User: A lone tyrosine stands among mostly aliphatic and polar residues at this site on an ABM domain-containing protein from Microvirga. How does a helical, 85-residue minibinder sit there?

Target sequence: MYAVIRKFNKMRSVDEVARRAEAGLVPILRQSPGFRGYYVINGGNDVGVSINLFDTQDAAQEAHRRAMAWIKDNLSDFYEGQPEVTTGEVIVSVPAQGAMAA

Starting binder: SNSLTAAQEVAAVANIIYQIFKEDGSSAEGLQNALEVVQQMFEDAMEEEEDEEIKRQAEEYQRQYVEEFERAIREAEEREERERQ

Folding the sequences together gives this model.
């Protein structure tokens, strides 16, 4: 599973942004191959964080491009600057004995 | 097989969220909201999961992350209170 996380450090009205994304962006993501999930966190202090989950890296990267296009076209009045983007393969965080392989 | 269980997948994503929000300067409000999302992710995974052992593993991870977030929230609340004085 592959994650794309976007952190917007200067986004007003994050709860309204989330509602608009649910109505307009989520349908696009659900139709995308390998869609696993979408979450938005109101970080407080005009910080918005979104999490996109997909089966593969290629699916996640394509969905991120479509998402950014939608965000630019529909949410440009809500944020300033570029989001901080974190991408990566979802890797198990092993419990306290994770250094011991089976 | 080497594939991740649903519990392991959610735990890995929860860890990424935790690291992003544990950074200095994260608000108690933001940490509380992040915890709510992490709990929803675990609840969604457990609801979809049929394997009782995997559900139990997810419950263990969920409790672990609740403790970590609650600690971070208390630290943020204390910092914010000091800043008001």
């Amino acid at each position: 599973m592959y994650a794309v996380i976007r952190k917007f450090n200067k986004m007003r009205s994050v709860d309204e942004v989330a509602r608009r994304a649910e109505a307009g962006l989520v349908p696009i993501l659900r139709q995308s191959p390998g869609f696993r999930g979408y979450y938005v966190i109101n970080g407080g202090n005009d910080v918005g964080v979104s999490i996109n989950l997909f089966d593969t890296q290629d699916a996640a990267q394509e969905a991120h491009r479509r998402a950014m296009a939608w965000i630019k076209d529909n949410l440009s009045d809500f944020y300033e600057g570029q989001p901080e983007v974190t991408t990566g393969e979802v890797i198990v965080s092993v419990p306290a004995q994770g250094a011991m392989a089976a | 097989s080497n594939s991740l269980t649903a519990a392991q997948e959610v735990a890995a994503v929860a860890n990424i969220i935790y690291q992003i929000f544990k950074e200095d300067g994260s608000s108690a409000e933001g940490l509380q909201n992040a915890l709510e999302v992490v709990q929803q992710m675990f609840e969604d995974a457990m609801e979809e999961e049929e394997d009782e052992e995997i559900k139990r593993q997810a419950e263990e991870y969920q409790r672990q992350y609740v403790e970590e977030f609650e600690r971070a929230i208390r630290e943020a609340e204390e910092r914010e209170e000091r800043e008001r004085q």

Reply: That tyrosine, the target's Y39, lies against V37 and M41 of the binder's helix 2. Helix 1 covers neighboring strand residues, including the target's I5, I41, V49 and I51. All structures and binding effects here are computed, not measured. Each mutant is compared with the template, the best design so far.

User: What does L4->K do, in the binder's N-terminal loop?

Reply: It ranks higher and becomes the template. L4 rests on target V92, whereas K4 lies against I91. Elsewhere, binder D24 gains a salt bridge to target K7 and binder D44 a hydrogen bond to Y39, while binder S27 loses its hydrogen bond to the target backbone. The benefit may therefore be indirect.

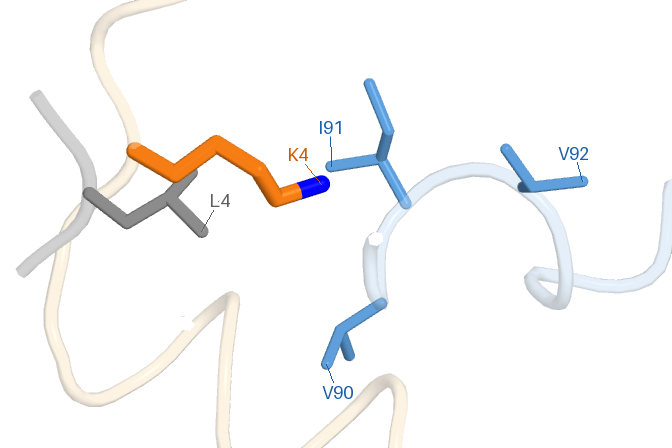
L4->K near V90, I91 and V92, with the old side chain gray, the new one orange and target residues blue. Throughout, dashed lines are the polar contacts of just the one model drawn; the text goes by what most predictions agree on, which may be fewer bonds.

User: And I16->Y, in helix 1?

Reply: The ranking is essentially unchanged, so the template stays. Tyrosine keeps the isoleucine's contact with target I5, reaches T86 and hydrogen-bonds to the backbone of E89, but these additions bring no predicted advantage.

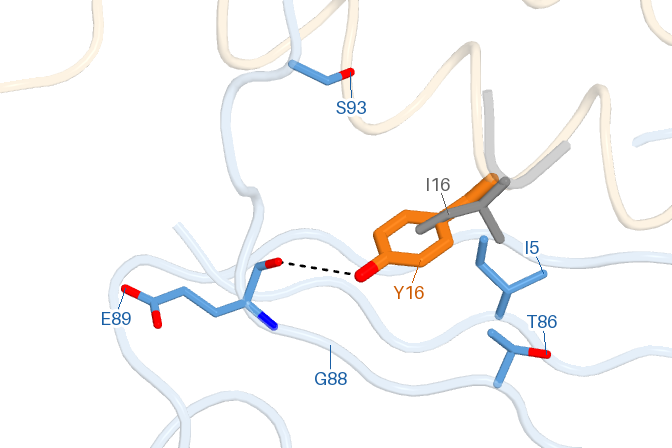
I16->Y with target I5, T86, G88, E89 and S93.

User: What about D44->E in helix 2 together with Q64->V in helix 3?

Reply: The pair is predicted to weaken binding and is dropped. The longer E44 only brushes target Y39, losing the hydrogen bond. V64 touches target G98, giving up glutamine's contact with M100 and its hydrogen bond to the A101 backbone. The binder's D24 salt bridge also goes, though its S27 hydrogen bond returns. Lost polar contacts are a plausible cause, but neither mutation can be singled out.

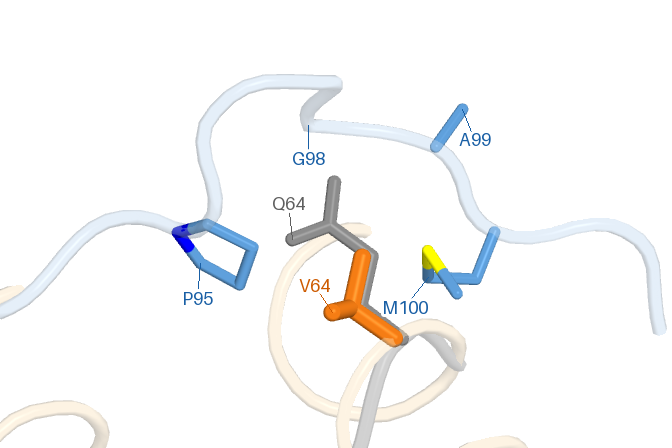
Q64->V, with the old binder laid onto the new pose, near target P95, G98, A99 and M100.

User: How does I20->M fare in helix 1?

Reply: It is predicted to stabilize the complex, and M20 joins the template. In this pose I20 leans on target K7, while methionine also reaches I5 and V49. Its longer, unbranched side chain probably fits further into this hydrophobic patch.

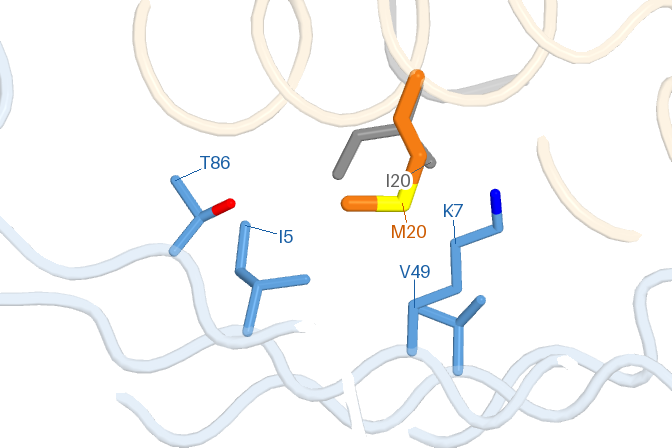
I20->M among target I5, K7, V49 and T86.

User: What happens with S27->Q, in the loop after helix 1?

Reply: The mutant ranks level with the template and is set aside. Serine skims target G43, G44 and N45, and glutamine grazes only N45, so the longer polar side chain finds no firm partner. Binder K4 settles against target I91, to no evident effect.

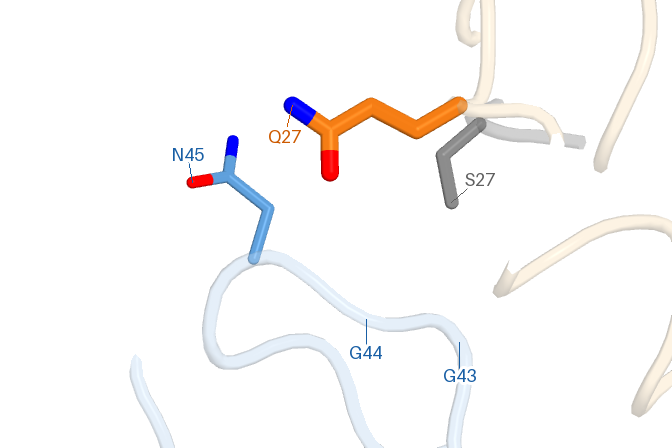
S27->Q beside target G43, G44 and N45.

User: And I16->Y on the template that carries M20?

Reply: Here it is predicted to improve binding, and Y16 is kept. Both old and new side chains lie against target I5, and binder Q8 loses contact with target V92, so the contacts do not explain the gain. M20, one helical turn away, may change how the ring fits, since the same mutation is neutral beside I20.

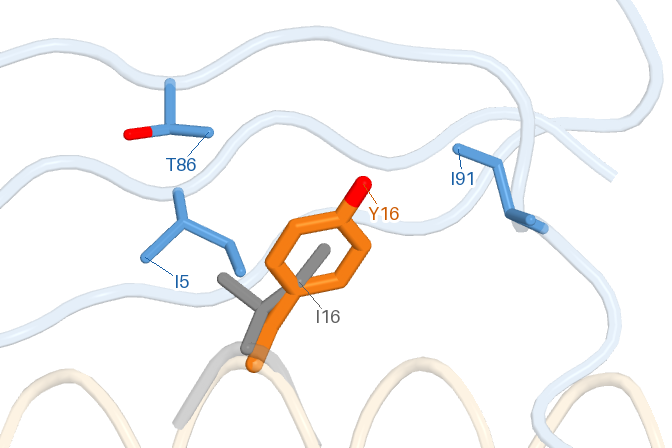
I16->Y with target I5, T86 and I91.

User: What of E9->R in helix 1 combined with G30->L in helix 2?

Reply: This mutant ranks far lower and is discarded. No reliable binding pose emerges. In the template, E9 forms a salt bridge with target R36 and both touches M1 and hydrogen-bonds to its backbone, while G30 lies close to the target's I41 through G44. Arginine could repel R36, and leucine could crowd a spot where glycine needs little room. Either or both may be responsible.

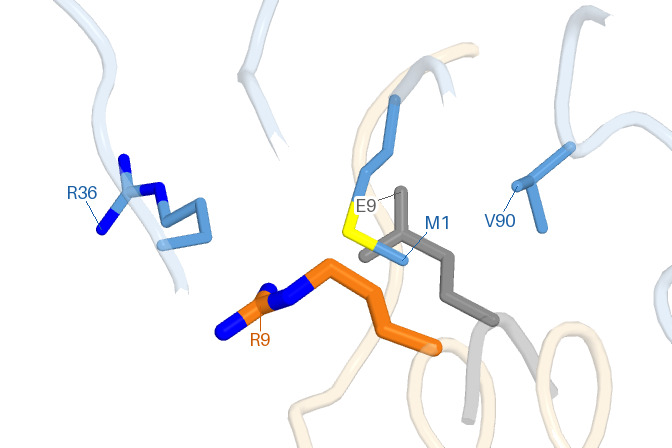
E9->R near target M1, R36 and V90.

User: How about A12->G in helix 1 with S27->P in the loop?

Reply: Together they are predicted to strengthen binding, and both enter the template. G12 gives up alanine's packing against target V90 and I91, merely grazing I91 and V94. P27 turns serine's glancing contact into packing against target G44 and N45, and its ring may stiffen the binder's loop. The gain comes despite losing the salt bridge from binder E9 to target R36, though this pair alone cannot assign the credit.

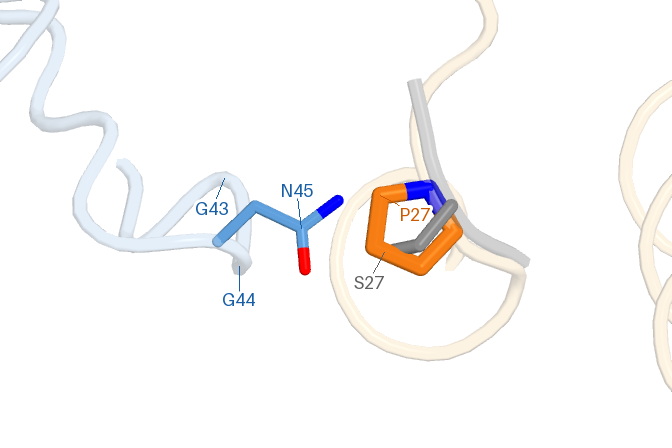
S27->P beside target G43, G44 and N45.

User: What do S26->R in that loop and E29->Q in helix 2 do?

Reply: Predicted binding holds steady, and neither is adopted. Where serine just brushes target G43, R26 lies along G43 and V47 and hydrogen-bonds to the G43 and G44 backbone. Position 29 has no lasting target contact either way. Binder N15 gains contact with target S93, but P27 loses N45, which may offset the additions.

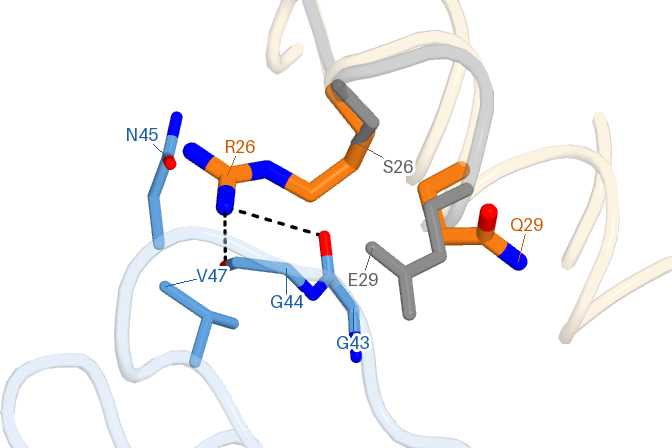
S26->R and E29->Q, with target G43, G44, N45 and V47.

User: What if G12->A restores the alanine?

Reply: The rank hardly moves, so G12 stays. Glycine's light touch on target I91 and V94 gives way to an alanine with no persistent contact. Since either residue serves, P27 is the likelier source of their joint gain.

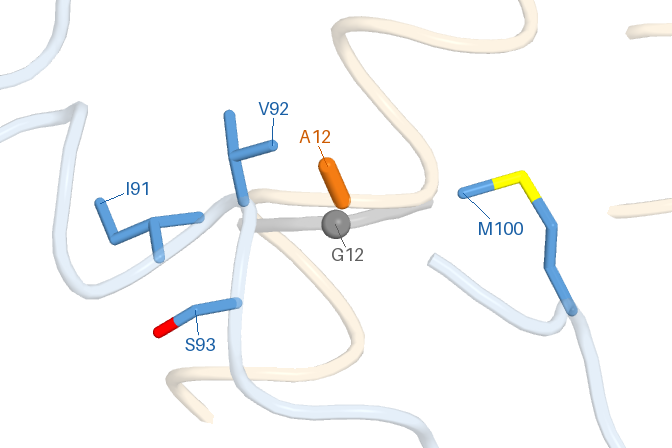
G12->A near target I91, V92, S93 and M100.

User: And S26->R by itself?

Reply: It ranks alongside the template, which keeps S26. Arginine again reaches target G43 and V47 and bonds to the G44 backbone, and again binder P27 loses N45. The arginine seems to trade one loop contact for another.

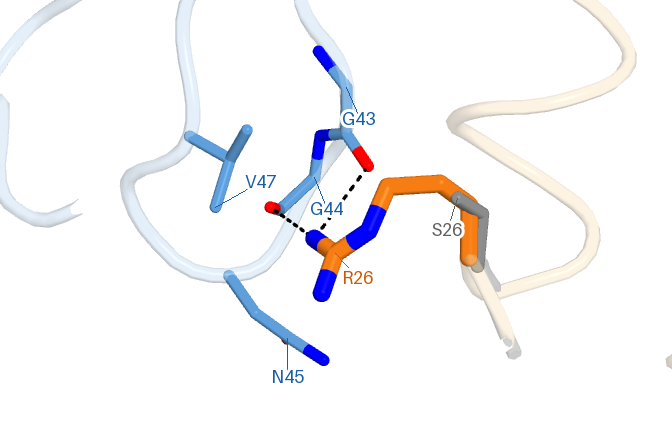
S26->R with target G43, G44, N45 and V47.

User: What does the reversion K4->L do?

Reply: No real change in binding is predicted, and K4 remains. Its hydrogen bond to target S93 is replaced by leucine's slight contact with V92, while binder V13 gains contact with target L53. Lysine's earlier advantage apparently depends on the surrounding design.

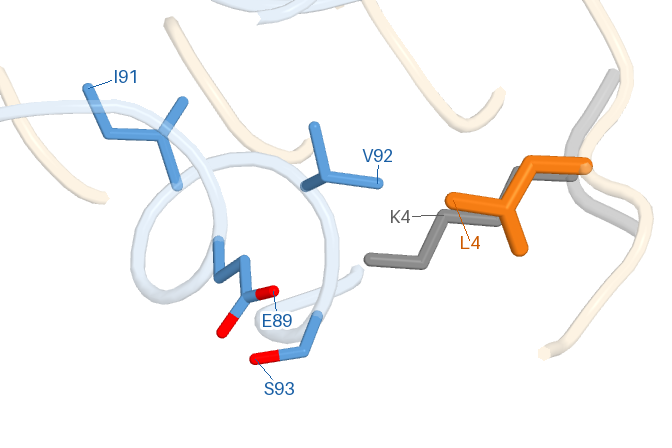
K4->L near target E89, I91, V92 and S93.

User: How do Q40->R in helix 2 and E68->L in helix 3 fare?

Reply: They leave the ranking about where it is and are not kept. R40 lies against target Y39, which glutamine only skims, and binder M41 gains contact with target I51. Position 68 stays clear of the target as either residue. The extra packing brings no predicted benefit.

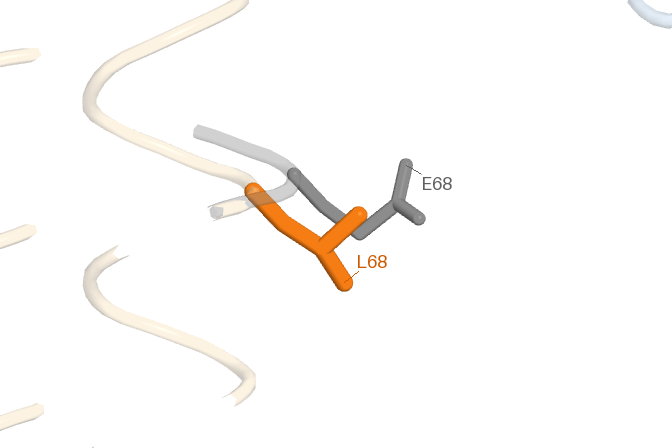
E68->L, with no target residue close enough to be drawn.

User: What about I17->Y, in helix 1?

Reply: It is predicted to destabilize the complex severely, so I17 stays. Isoleucine sits against target I41 and I51, and tyrosine touches these as well as I5 and V49. Touching more need not mean fitting better: the ring is probably too bulky here, and it may bury its hydroxyl among nonpolar side chains.

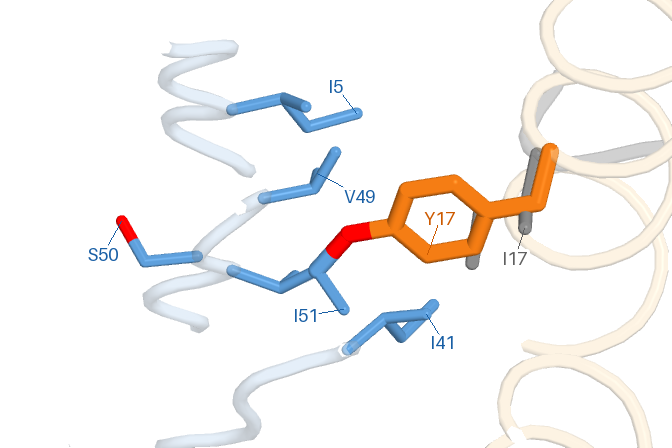
I17->Y among target I5, I41, V49, S50 and I51.

User: And D51->S, in the loop after helix 2?

Reply: Its rank is about the same, and the template is retained. Neither side chain engages the target. Binder E9 regains its salt bridge to target R36 without a predicted gain, another sign that this bridge is not decisive.

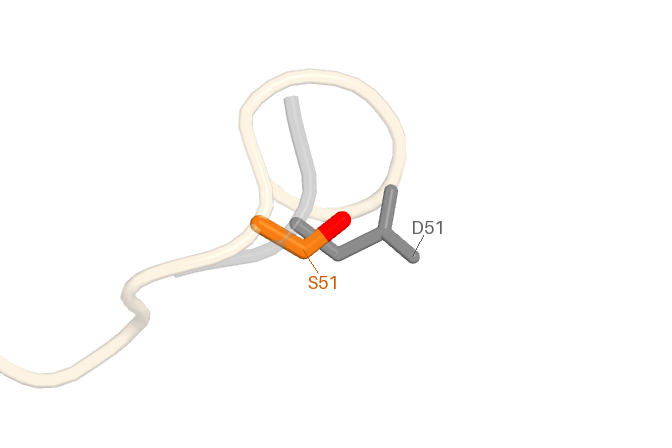
D51->S, with no target residue near enough to be shown.

User: What does the charge reversal E23->R do in helix 1?

Reply: It is neutral for predicted binding and is not carried forward. E23 has no stable partner in this template. R23 brings a positive charge near target K7, but shows no clear penalty, perhaps because both long side chains can shift.

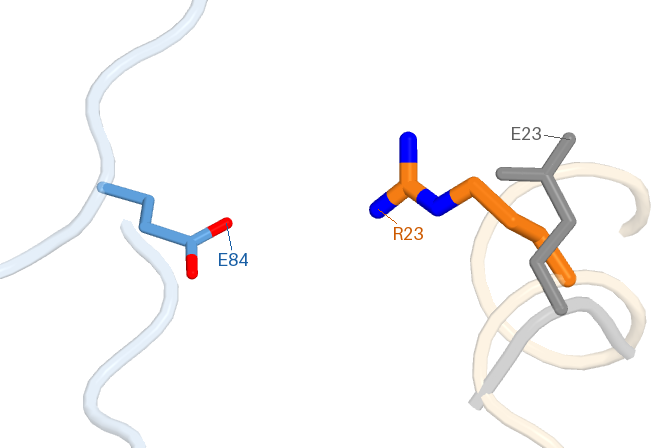
E23->R with target E84.

User: What about N15->Q in helix 1 with S26->R?

Reply: The pair ranks on a par with the template, so neither is kept. N15 grazes target S93 and V94, and Q15 only S93. R26 repeats its exchange, gaining target G43, V47 and a bond to the G44 backbone while binder P27 loses N45.

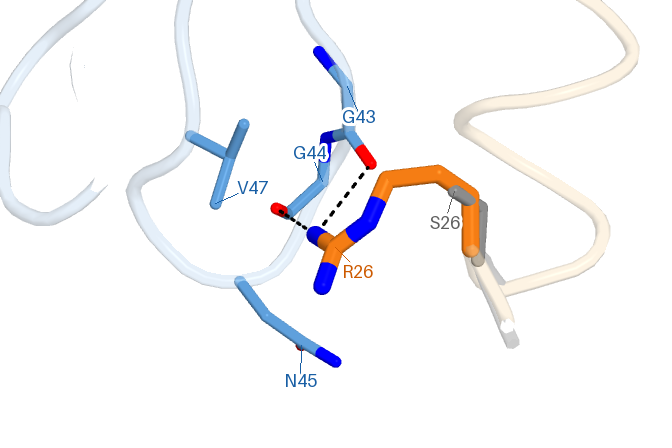
S26->R beside target G43, G44, N45 and V47.

User: And E48->R, in helix 2?

Reply: Predicted binding is much as before, and E48 stays. Glutamate makes only marginal contact with target R36 and arginine makes no consistent one, so there seems little to lose.

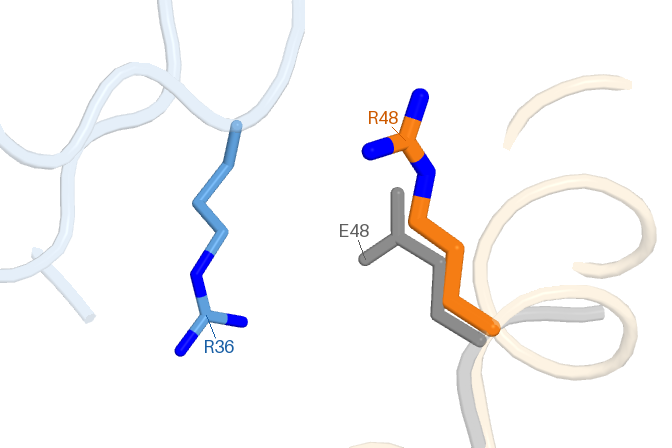
E48->R near target R36.

User: Which design comes out best overall?

Reply: The template carrying L4->K, A12->G, I16->Y, I20->M and S27->P. It ranks far higher than the starting binder, and its interface is predicted with confidence.

Final binder: SNSKTAAQEVAGVANYIYQMFKEDGSPAEGLQNALEVVQQMFEDAMEEEEDEEIKRQAEEYQRQYVEEFERAIREAEEREERERQ

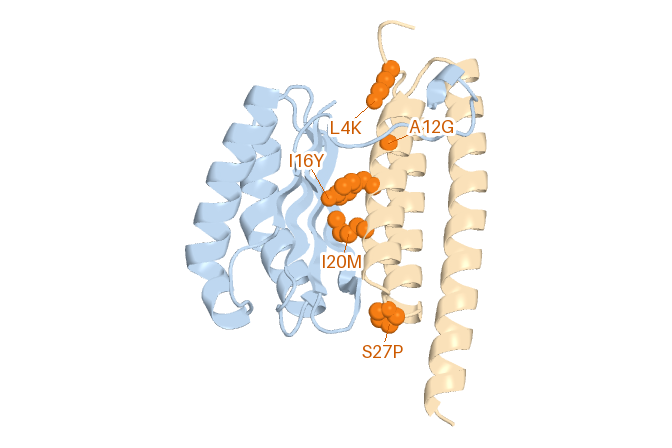
The whole final complex, with the target pale blue, the binder pale orange and side chains that differ from the start as orange spheres.

User: What does this target want from a binder?

Reply: The predictions favor well-fitted hydrophobic side chains across its strands. In helix 1, that means a compact I17 against target I41 and I51, and a flexible M20 reaching K7 and V49. With M20 present, tyrosine is favored at 16, where in the final model it rests on target I5 and hydrogen-bonds to T86. The binder's F21, A34, V37 and M41 complete the cover over target Y39, I41 and V49, though they are never varied.

In the binder's loop, proline appears to suit position 27, against target G44 and N45. The modelled polar contacts join binder D24 to target K7, D44 to Y39, N33 to the N42 backbone and E9 to the M1 backbone. Positions 4, 12, 23, 26, 48 and 51 tolerate the alternatives tried on the final template.

The predictions argue against tyrosine at 17, against E9->R with G30->L, and against D44->E with Q64->V. Added contacts alone are a poor guide here: the size and shape of a side chain at the hydrophobic center appear to matter more.